The starting design is a 117-residue nanobody set against a 3-hydroxymyristoyl/3-hydroxydecanoyl-(acyl carrier protein) dehydratase from Marinilabiliaceae. Every structure and binding verdict here comes from computation, not measurement.

Target sequence: MQWTIEELIPQRPPFVFVDKVMNFSEGSVTTSFEIKQDGTLVFDGFMQEAGLIENIAQSAAALEGCNAKSNNCKVKVGFIGSVKNLEISRSPKVGEILETQVNILTNAMGVNVAEGIVKSSDEIVAKCVLNIFLKED

Starting nanobody: QVQLAESGGGLVQPGGSLRLSCSASGGTFGILDMGWYRQAPGKQRELVASIYLGAAVATNYADSVKGRFTISRDNVEKRVYLEMNNLKPEDTAVYYCNARTRSGRYWGQGTQVTVSS

Co-folded model of the target and the binder:
């Protein structure tokens, strides 16, 4: 991937929950993130639910960043309006690498509905649906 | 432009408590995180605590204040609070509110906290 995560999303340490984009298309992105001992929202060696939700949300933001970079456009400002259908199979631990796929299911009138699926070692760890509100800069 | 207004500083005895408040106004939509830094005379400004204003509630604390200070937020009003308990003389400093946006950081004018007998 030719862009760093800092070029794709506005968040900065210690509140960054995506390491890099593995691949993307206009409606889909796959990201990777290694869970580290001293990571934000990592307690007793496990990543917390809020960290998994933020990993999905920042992966969605990275997709918008990739689309903007590919089209030489400014990145739109977005925020999560709601998280729905959250399912967490387990709390992943330090040393695991999360592979998160975000797929845009519907977009209309400045709202994206996206599904996020987090895997580790090909096992689904978490999934949810996000409603993302976009505002032009 | 983001404008920050701090309040809640003052003089307190060792072991006492204070609550700092910071309100953000202006172009607040793009604020990514907020927090508190402090600067004692002759020292560099240092992080005290920061809090993420995204979907997740995530916090970060300097080691010297863990277990004694608590940062919290009102994400709708773009306010942050710092509850400071068991205050020590070494906590004496000017405390600055900070907000980070895509375009840079914004700082308040500071509020003095003095911990002395």
């Amino acid at each position: 991937m030719q862009w760093t995560i800092e070029e794709l999303i506005p968040q900065r340490p210690p509140f960054v929950f995506v390491d890099k984009v593995m691949n993307f298309s206009e409606g889909s992105v796959t990201t990777s993130f290694e869970i580290k001992q001293d990571g934000t929202l990592v307690f007793d060696g496990f990543m917390q639910e809020a960290g998994l939700i933020e990993n999905i949300a920042q992966s969605a933001a990275a997709l918008e960043g990739c689309n903007a970079k590919s089209n030489n456009c400014k990145v739109k400002v977005g925020f999560i309006g709601s998280v729905k259908n959250l399912e967490i199979s387990r709390s992943p631990k330090v040393g695991e690498i999360l592979e998160t796929q975000v797929n845009i299911l519907t977009n209309a009138m400045g709202v994206n509905v996206a599904e996020g699926i987090v895997k580790s070692s090909d096992e689904i760890v978490a999934k949810c649906v996000l409603n993302i509100f976009l505002k032009e800069d | 432009q983001v404008q920050l207004a701090e309040s809640g500083g003052g003089l307190v005895q060792p072991g006492g408590s204070l609550r700092l408040s910071c309100s953000a106004s202006g172009g607040t939509f793009g604020i990514l995180d907020m927090g508190w830094y402090r600067q004692a005379p002759g020292k560099q400004r240092e992080l005290v605590a920061s809090i993420y204003l995204g979907a997740a509630v995530a916090t970060n604390y300097a080691d010297s204040v863990k277990g004694r200070f608590t940062i919290s937020r009102d994400n709708v009003e773009k306010r942050v609070y710092l509850e400071m308990n068991n205050l020590k003389p070494e906590d004496t400093a000017v405390y600055y509110c900070n907000a980070r946006t895509r375009s840079g950081r914004y700082w308040g004018q500071g509020t003095q906290v003095t911990v002395s007998s």

Numbering runs sequentially along each chain, not by an antibody scheme. The nanobody's Asp33, Ser50, Tyr52 and Ala58 gather around Phe15, which sits in a target loop. CDR2 also reaches the target's helical residues Ala50, Glu54 and Gln58, while CDR1 and CDR3 meet the loop stretch from Pro10 to Pro13. Each step mutates the baseline, the best design so far.

The nanobody's Ala58, in CDR2, rests against the target's Phe15 and Leu41. Does Ala58→Val loosen the predicted hold? Yes, drastically, and the variant has no reliable pose. Valine adds two methyl groups close to the backbone, perhaps more than this spot can take.

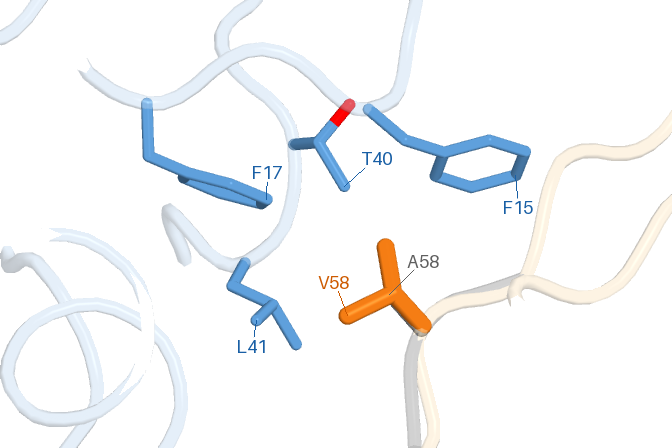
Ala58→Val laid onto the baseline pose, with the old side chain gray, the new one orange, and the target's Phe15, Phe17, Thr40 and Leu41 blue. Each close-up shows one of several predicted models, with close polar atoms joined by dashes; the text counts only contacts that most of the models share.

In CDR1, Phe29 lies against the target's Phe79 and Lys135. What happens to binding when the nanobody carries Phe29→Tyr? It is predicted to deteriorate sharply, leaving the placement uncertain. The only addition is a hydroxyl, which may be crowded or lack a polar partner here.

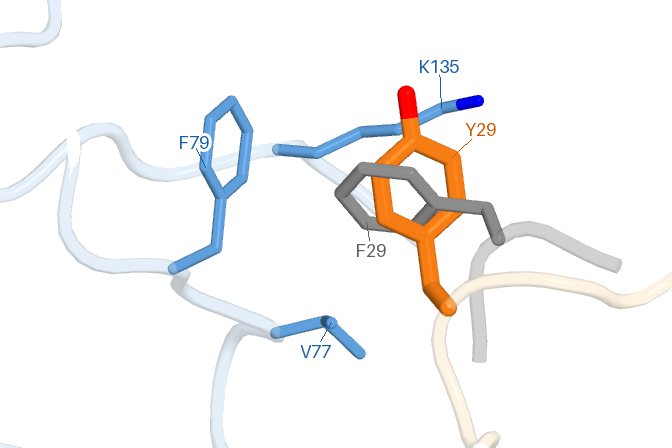
Phe29→Tyr beside the target's Val77, Phe79 and Lys135.

Thr59, in CDR2, only grazes the target's Phe15. Does Thr59→Phe enhance predicted binding? No, it reduces it greatly, and no dependable complex emerges. So faint an original contact explains little, though a large ring might disturb the neighboring CDR2 residues.

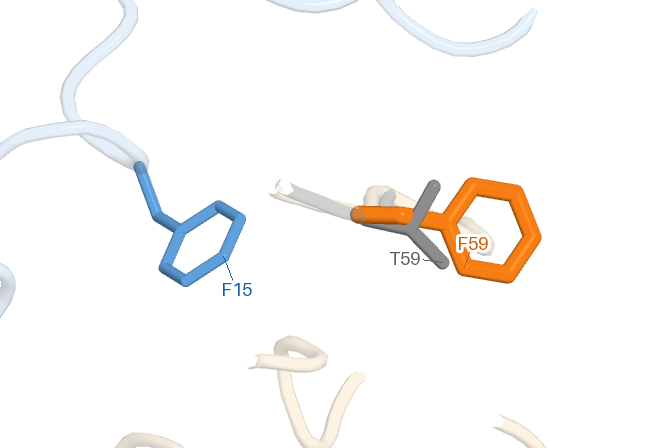
Thr59→Phe overlaid on the baseline pose near the target's Phe15.

Ser50, at the start of CDR2, sits against the target's Phe15. Does Ser50→Asp reduce the computed affinity? Yes, steeply, and the model cannot settle on a pose. A likely reason is that a charged carboxylate is costly to bury against a phenyl ring, particularly with the nanobody's Asp33 already on that ring.

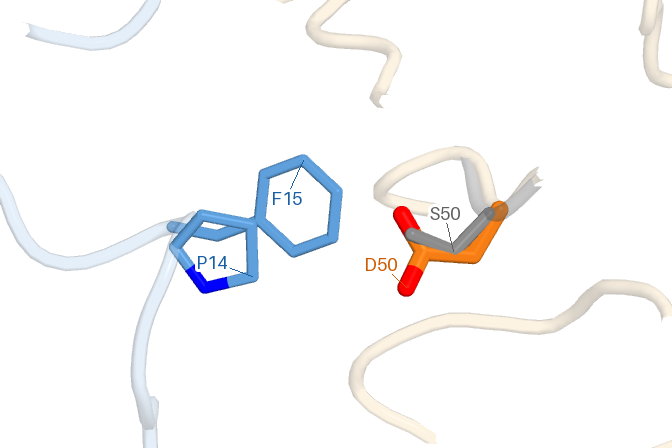
Ser50→Asp overlaid on the baseline pose, with the target's Pro14 and Phe15.

Back at Ala58, the nanobody's methyl group touches the target's Phe15 and Leu41. If Ala58→Thr were the only difference from the baseline, would predicted binding stay the same? No, it would fall a long way, with no trustworthy pose. Threonine is shaped like valine but more polar, so their shared result points to branched bulk as the trouble.

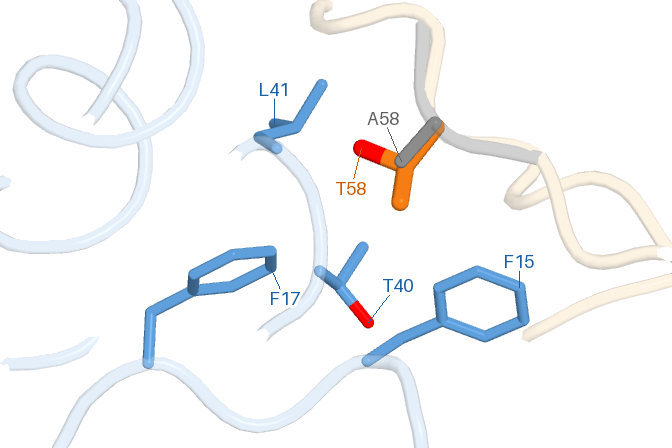
Ala58→Thr overlaid on the baseline pose among the target's Phe15, Phe17, Thr40 and Leu41.

Tyr52, in CDR2, nestles against the target's Gln11, Phe15 and Glu54 and hydrogen-bonds to Glu54 and Gln58. Does Tyr52→His strengthen or weaken the modelled complex? It weakens it severely, and the docking becomes unclear. Histidine can form hydrogen bonds too, but it is shorter and probably cannot reach the same partners.

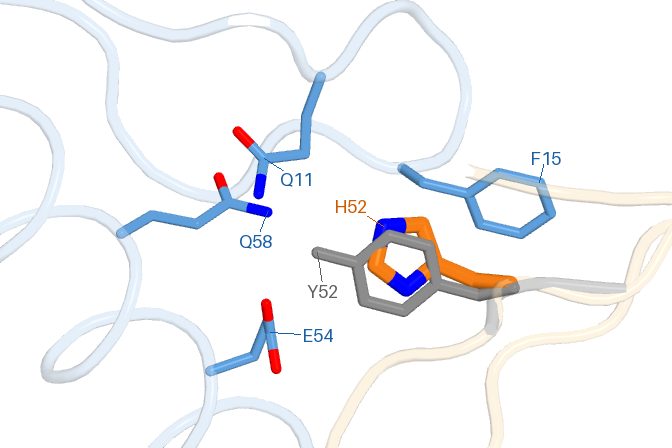
Tyr52→His overlaid on the baseline pose, with the target's Gln11, Phe15, Glu54 and Gln58.

Ala56, also in CDR2, touches the target's helical Ala50 and Glu54, with a backbone hydrogen bond to the latter. Does Ala56→Met lessen the expected grip? Yes, by a wide margin, and no convincing arrangement remains. The backbone comes close to the target here, which may leave no room for a long side chain, even a flexible one.

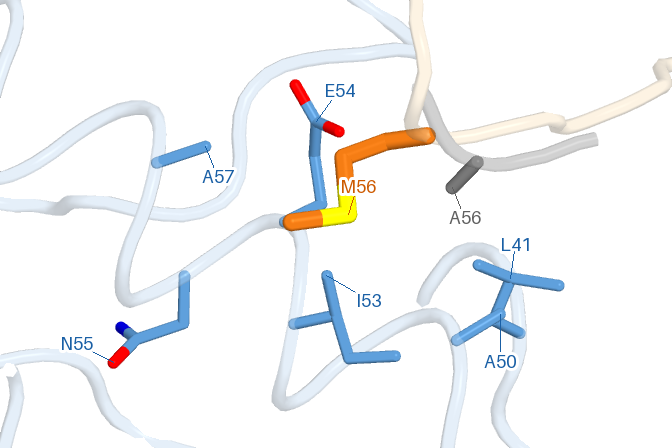
Ala56→Met overlaid on the baseline pose beside the target's Leu41, Ala50, Ile53, Glu54, Asn55 and Ala57.

What happens if the same alanine, against the target's Ala50 and Glu54, undergoes Ala56→Asn instead? Predicted binding deteriorates badly, again without a secure pose. Asparagine is shorter and more polar than methionine, yet both are larger than alanine, which suggests a limit on space.

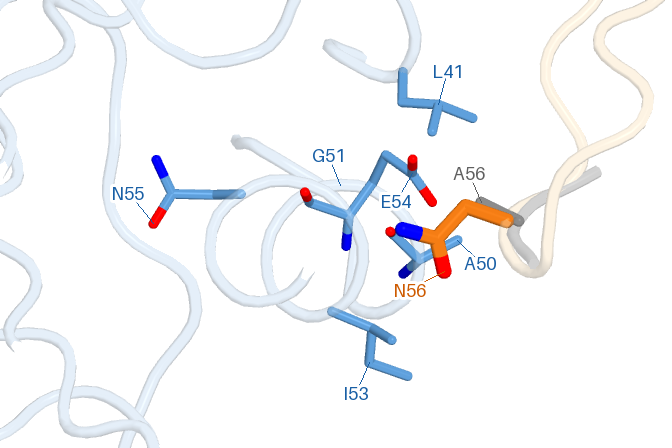
Ala56→Asn overlaid on the baseline pose beside the target's Leu41, Ala50, Gly51, Ile53, Glu54 and Asn55.

The nanobody's Tyr52 combines ring packing on the target's Phe15 with hydrogen bonds to Glu54 and Gln58. Does Tyr52→Phe enhance computed binding? No, it cuts it heavily, and the pose is left in doubt. This mutation removes only the hydroxyl, so that group's hydrogen bonding appears central to the tyrosine's role.

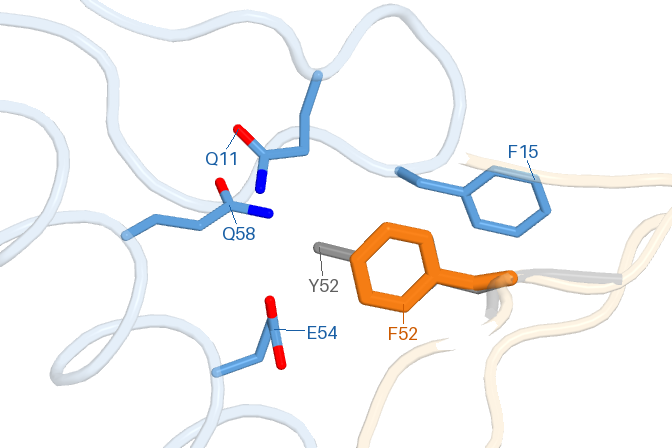
Tyr52→Phe overlaid on the baseline pose, with the target's Gln11, Phe15, Glu54 and Gln58.

Does Tyr52→Thr, at that same contact with the target's Gln11, Phe15, Glu54 and Gln58, reduce the predicted affinity? Yes, enormously, and the nanobody finds no definite seat. Threonine has a hydroxyl but holds it near the backbone. Taken with histidine and phenylalanine, this suggests the site needs both the hydroxyl and the ring that carries it into place.

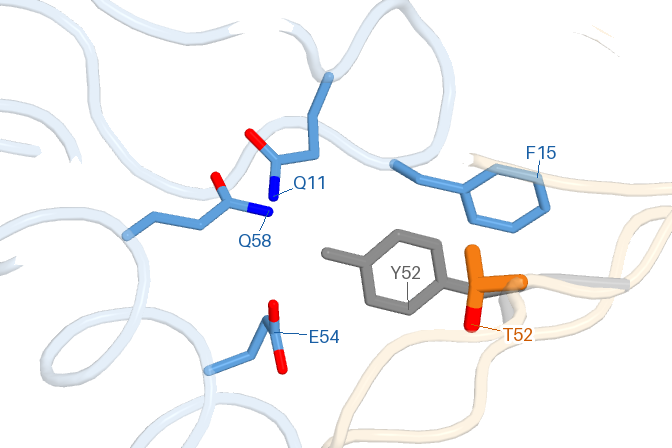
Tyr52→Thr overlaid on the baseline pose, with the target's Gln11, Phe15, Glu54 and Gln58.

Asp33, in CDR1, leans on the target's Phe15. With Asp33→Ser as the only change, would modelled binding remain the same? No, it would drop sharply, with no credible placement. Removing a charge beside an aromatic ring might seem helpful, and the contacts do not explain the loss. The aspartate may help shape the nanobody's own binding surface.

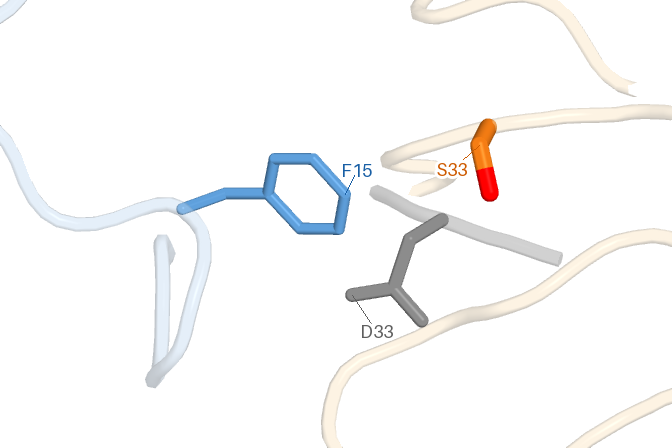
Asp33→Ser next to the target's Phe15.

Ala55, in CDR2, touches Ile80 on a target strand. Does Ala55→Leu strengthen or weaken the predicted complex? It strengthens it, and this variant becomes the baseline.

The leucine keeps the Ile80 contact and also reaches the target's helical Ile53. Those isoleucines offer a greasy surface, and covering more of it probably accounts for the gain. Elsewhere, the nanobody's Arg102 gives up its contact with the target's Val75 and forms a salt bridge with Asp137, which could also contribute.

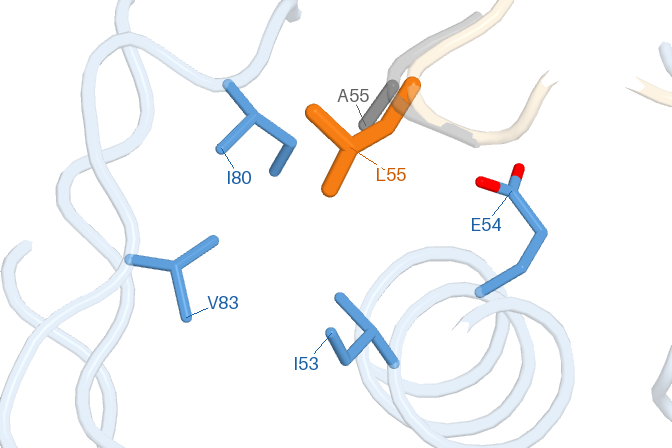
Ala55→Leu among the target's Ile53, Glu54, Ile80 and Val83.

With Leu55 carried forward, the next step returns to the nanobody's Asp33, which rests on the target's Phe15. Does Asp33→Ile slacken the computed hold? Yes, severely, and the pose can no longer be trusted. Neither small, polar serine nor hydrophobic isoleucine stands in for aspartate, so its charge or particular shape may matter in a way the Phe15 contact does not reveal.

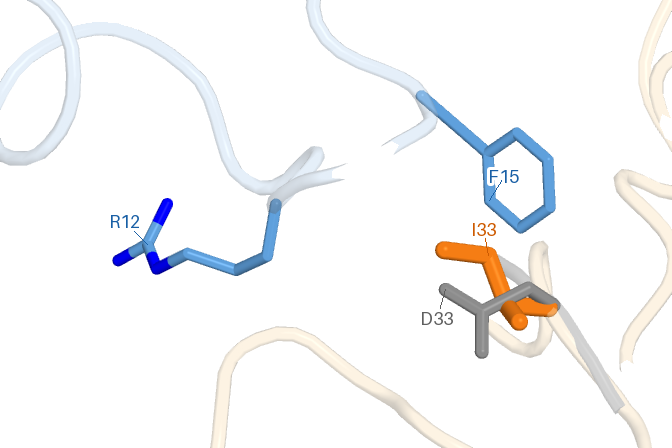
Asp33→Ile overlaid on the baseline pose, with the target's Arg12 and Phe15.

The nanobody's Leu53, in CDR2, makes no consistent contact with the target. What happens to binding with Leu53→Met? It is predicted to improve, and the mutation joins Leu55 in the baseline.

Methionine makes no lasting target contact either, so the contacts do not account for the gain. An unbranched, more flexible side chain might let CDR2 settle more comfortably, but that is a guess.

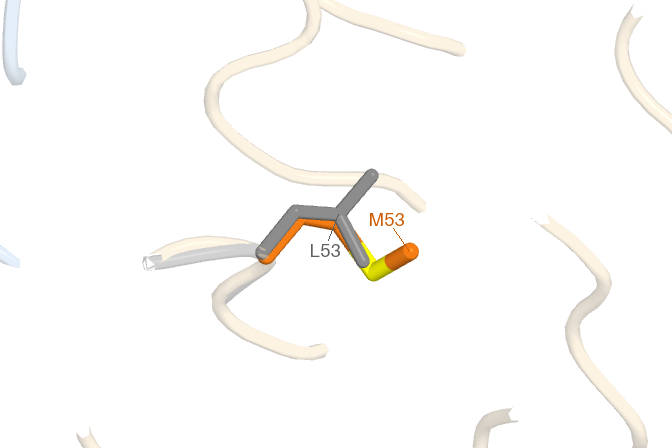
Leu53→Met, with no target residue close enough to be drawn.

Ile51, in CDR2, just brushes the target's Phe15. Does Ile51→Trp enhance expected binding over the baseline carrying Met53 and Leu55? No, it reduces it dramatically, and the complex has no well-defined arrangement. This position usually faces a nanobody's core, so a bulky indole could displace the flanking Ser50 and Tyr52.

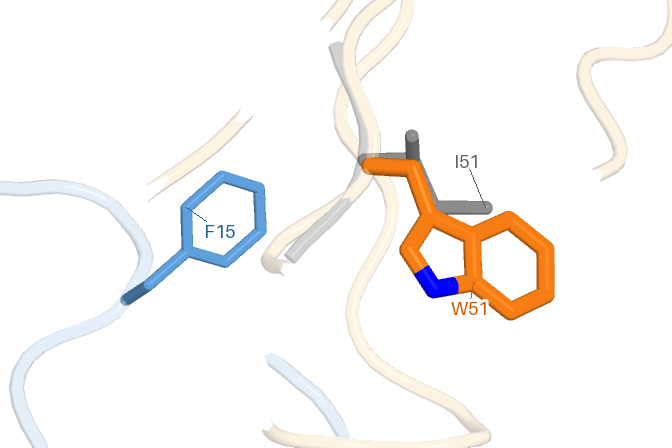
Ile51→Trp overlaid on the baseline pose near the target's Phe15.

The nanobody's Ala58 still sits against the target's Phe15 and Leu41. Does Ala58→Pro reduce the predicted affinity? Yes, greatly, with no reliable docking. Proline removes a backbone NH and constrains the chain, but like valine and threonine it also adds bulk near the backbone. A snug, alanine-sized space would explain all three results.

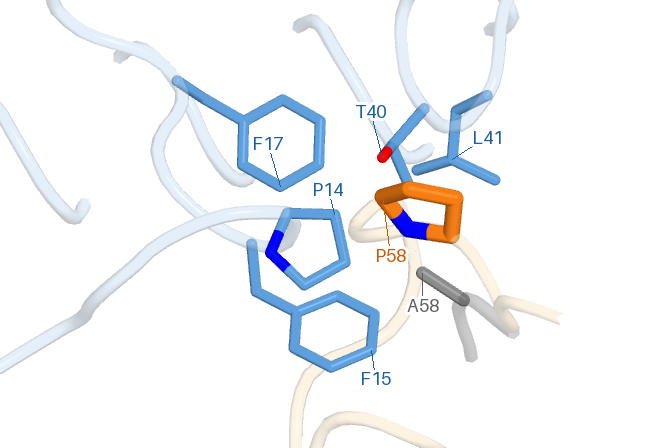
Ala58→Pro overlaid on the baseline pose among the target's Pro14, Phe15, Phe17, Thr40 and Leu41.

The best design overall carries Ala55→Leu and Leu53→Met. It is predicted to bind far better than the starting nanobody, though its modelled interface is only moderately certain.

Final nanobody: QVQLAESGGGLVQPGGSLRLSCSASGGTFGILDMGWYRQAPGKQRELVASIYMGLAVATNYADSVKGRFTISRDNVEKRVYLEMNNLKPEDTAVYYCNARTRSGRYWGQGTQVTVSS

In this model, Tyr52 hydrogen-bonds to the target's Gln11 as well as Glu54 and Gln58. Leu55 keeps its contact with Ile80, but its reach to the target's Ile53 and the Arg102 salt bridge do not persist, so both deserve caution as explanations. Ala56 retains the target's Ala50 but no longer holds Glu54, and Phe29 retains Phe79 but not Lys135.

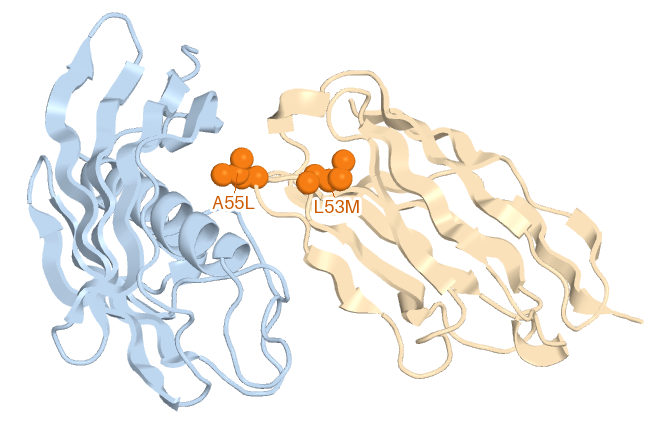
The whole final complex, with the target pale blue, the nanobody pale orange and the side chains that differ from the start as orange spheres.

What the predictions favor for this target is a close fit around its Phe15, built from the nanobody's Asp33, a small uncharged Ser50, Tyr52 and Ala58. Position 52 appears to need tyrosine's ring and hydroxyl together, to lie on Phe15 while reaching Glu54 and Gln58. Positions 56 and 58 do best as alanine, and position 29 prefers phenylalanine to tyrosine against the target's Phe79. The nanobody's Leu32 and Arg102 on Pro10, Asn60 on Pro14, and Arg100 on Arg12 and the Pro13 backbone complete the interface, though no step tests them.

The predictions reward a larger hydrophobic side chain, leucine, at position 55 beside the target's Ile80, and methionine at 53 for reasons that remain unclear. They argue against added bulk at 56 or 58, large aromatics at 51 or 59, a negative charge at 50, and giving up Asp33 or Tyr52.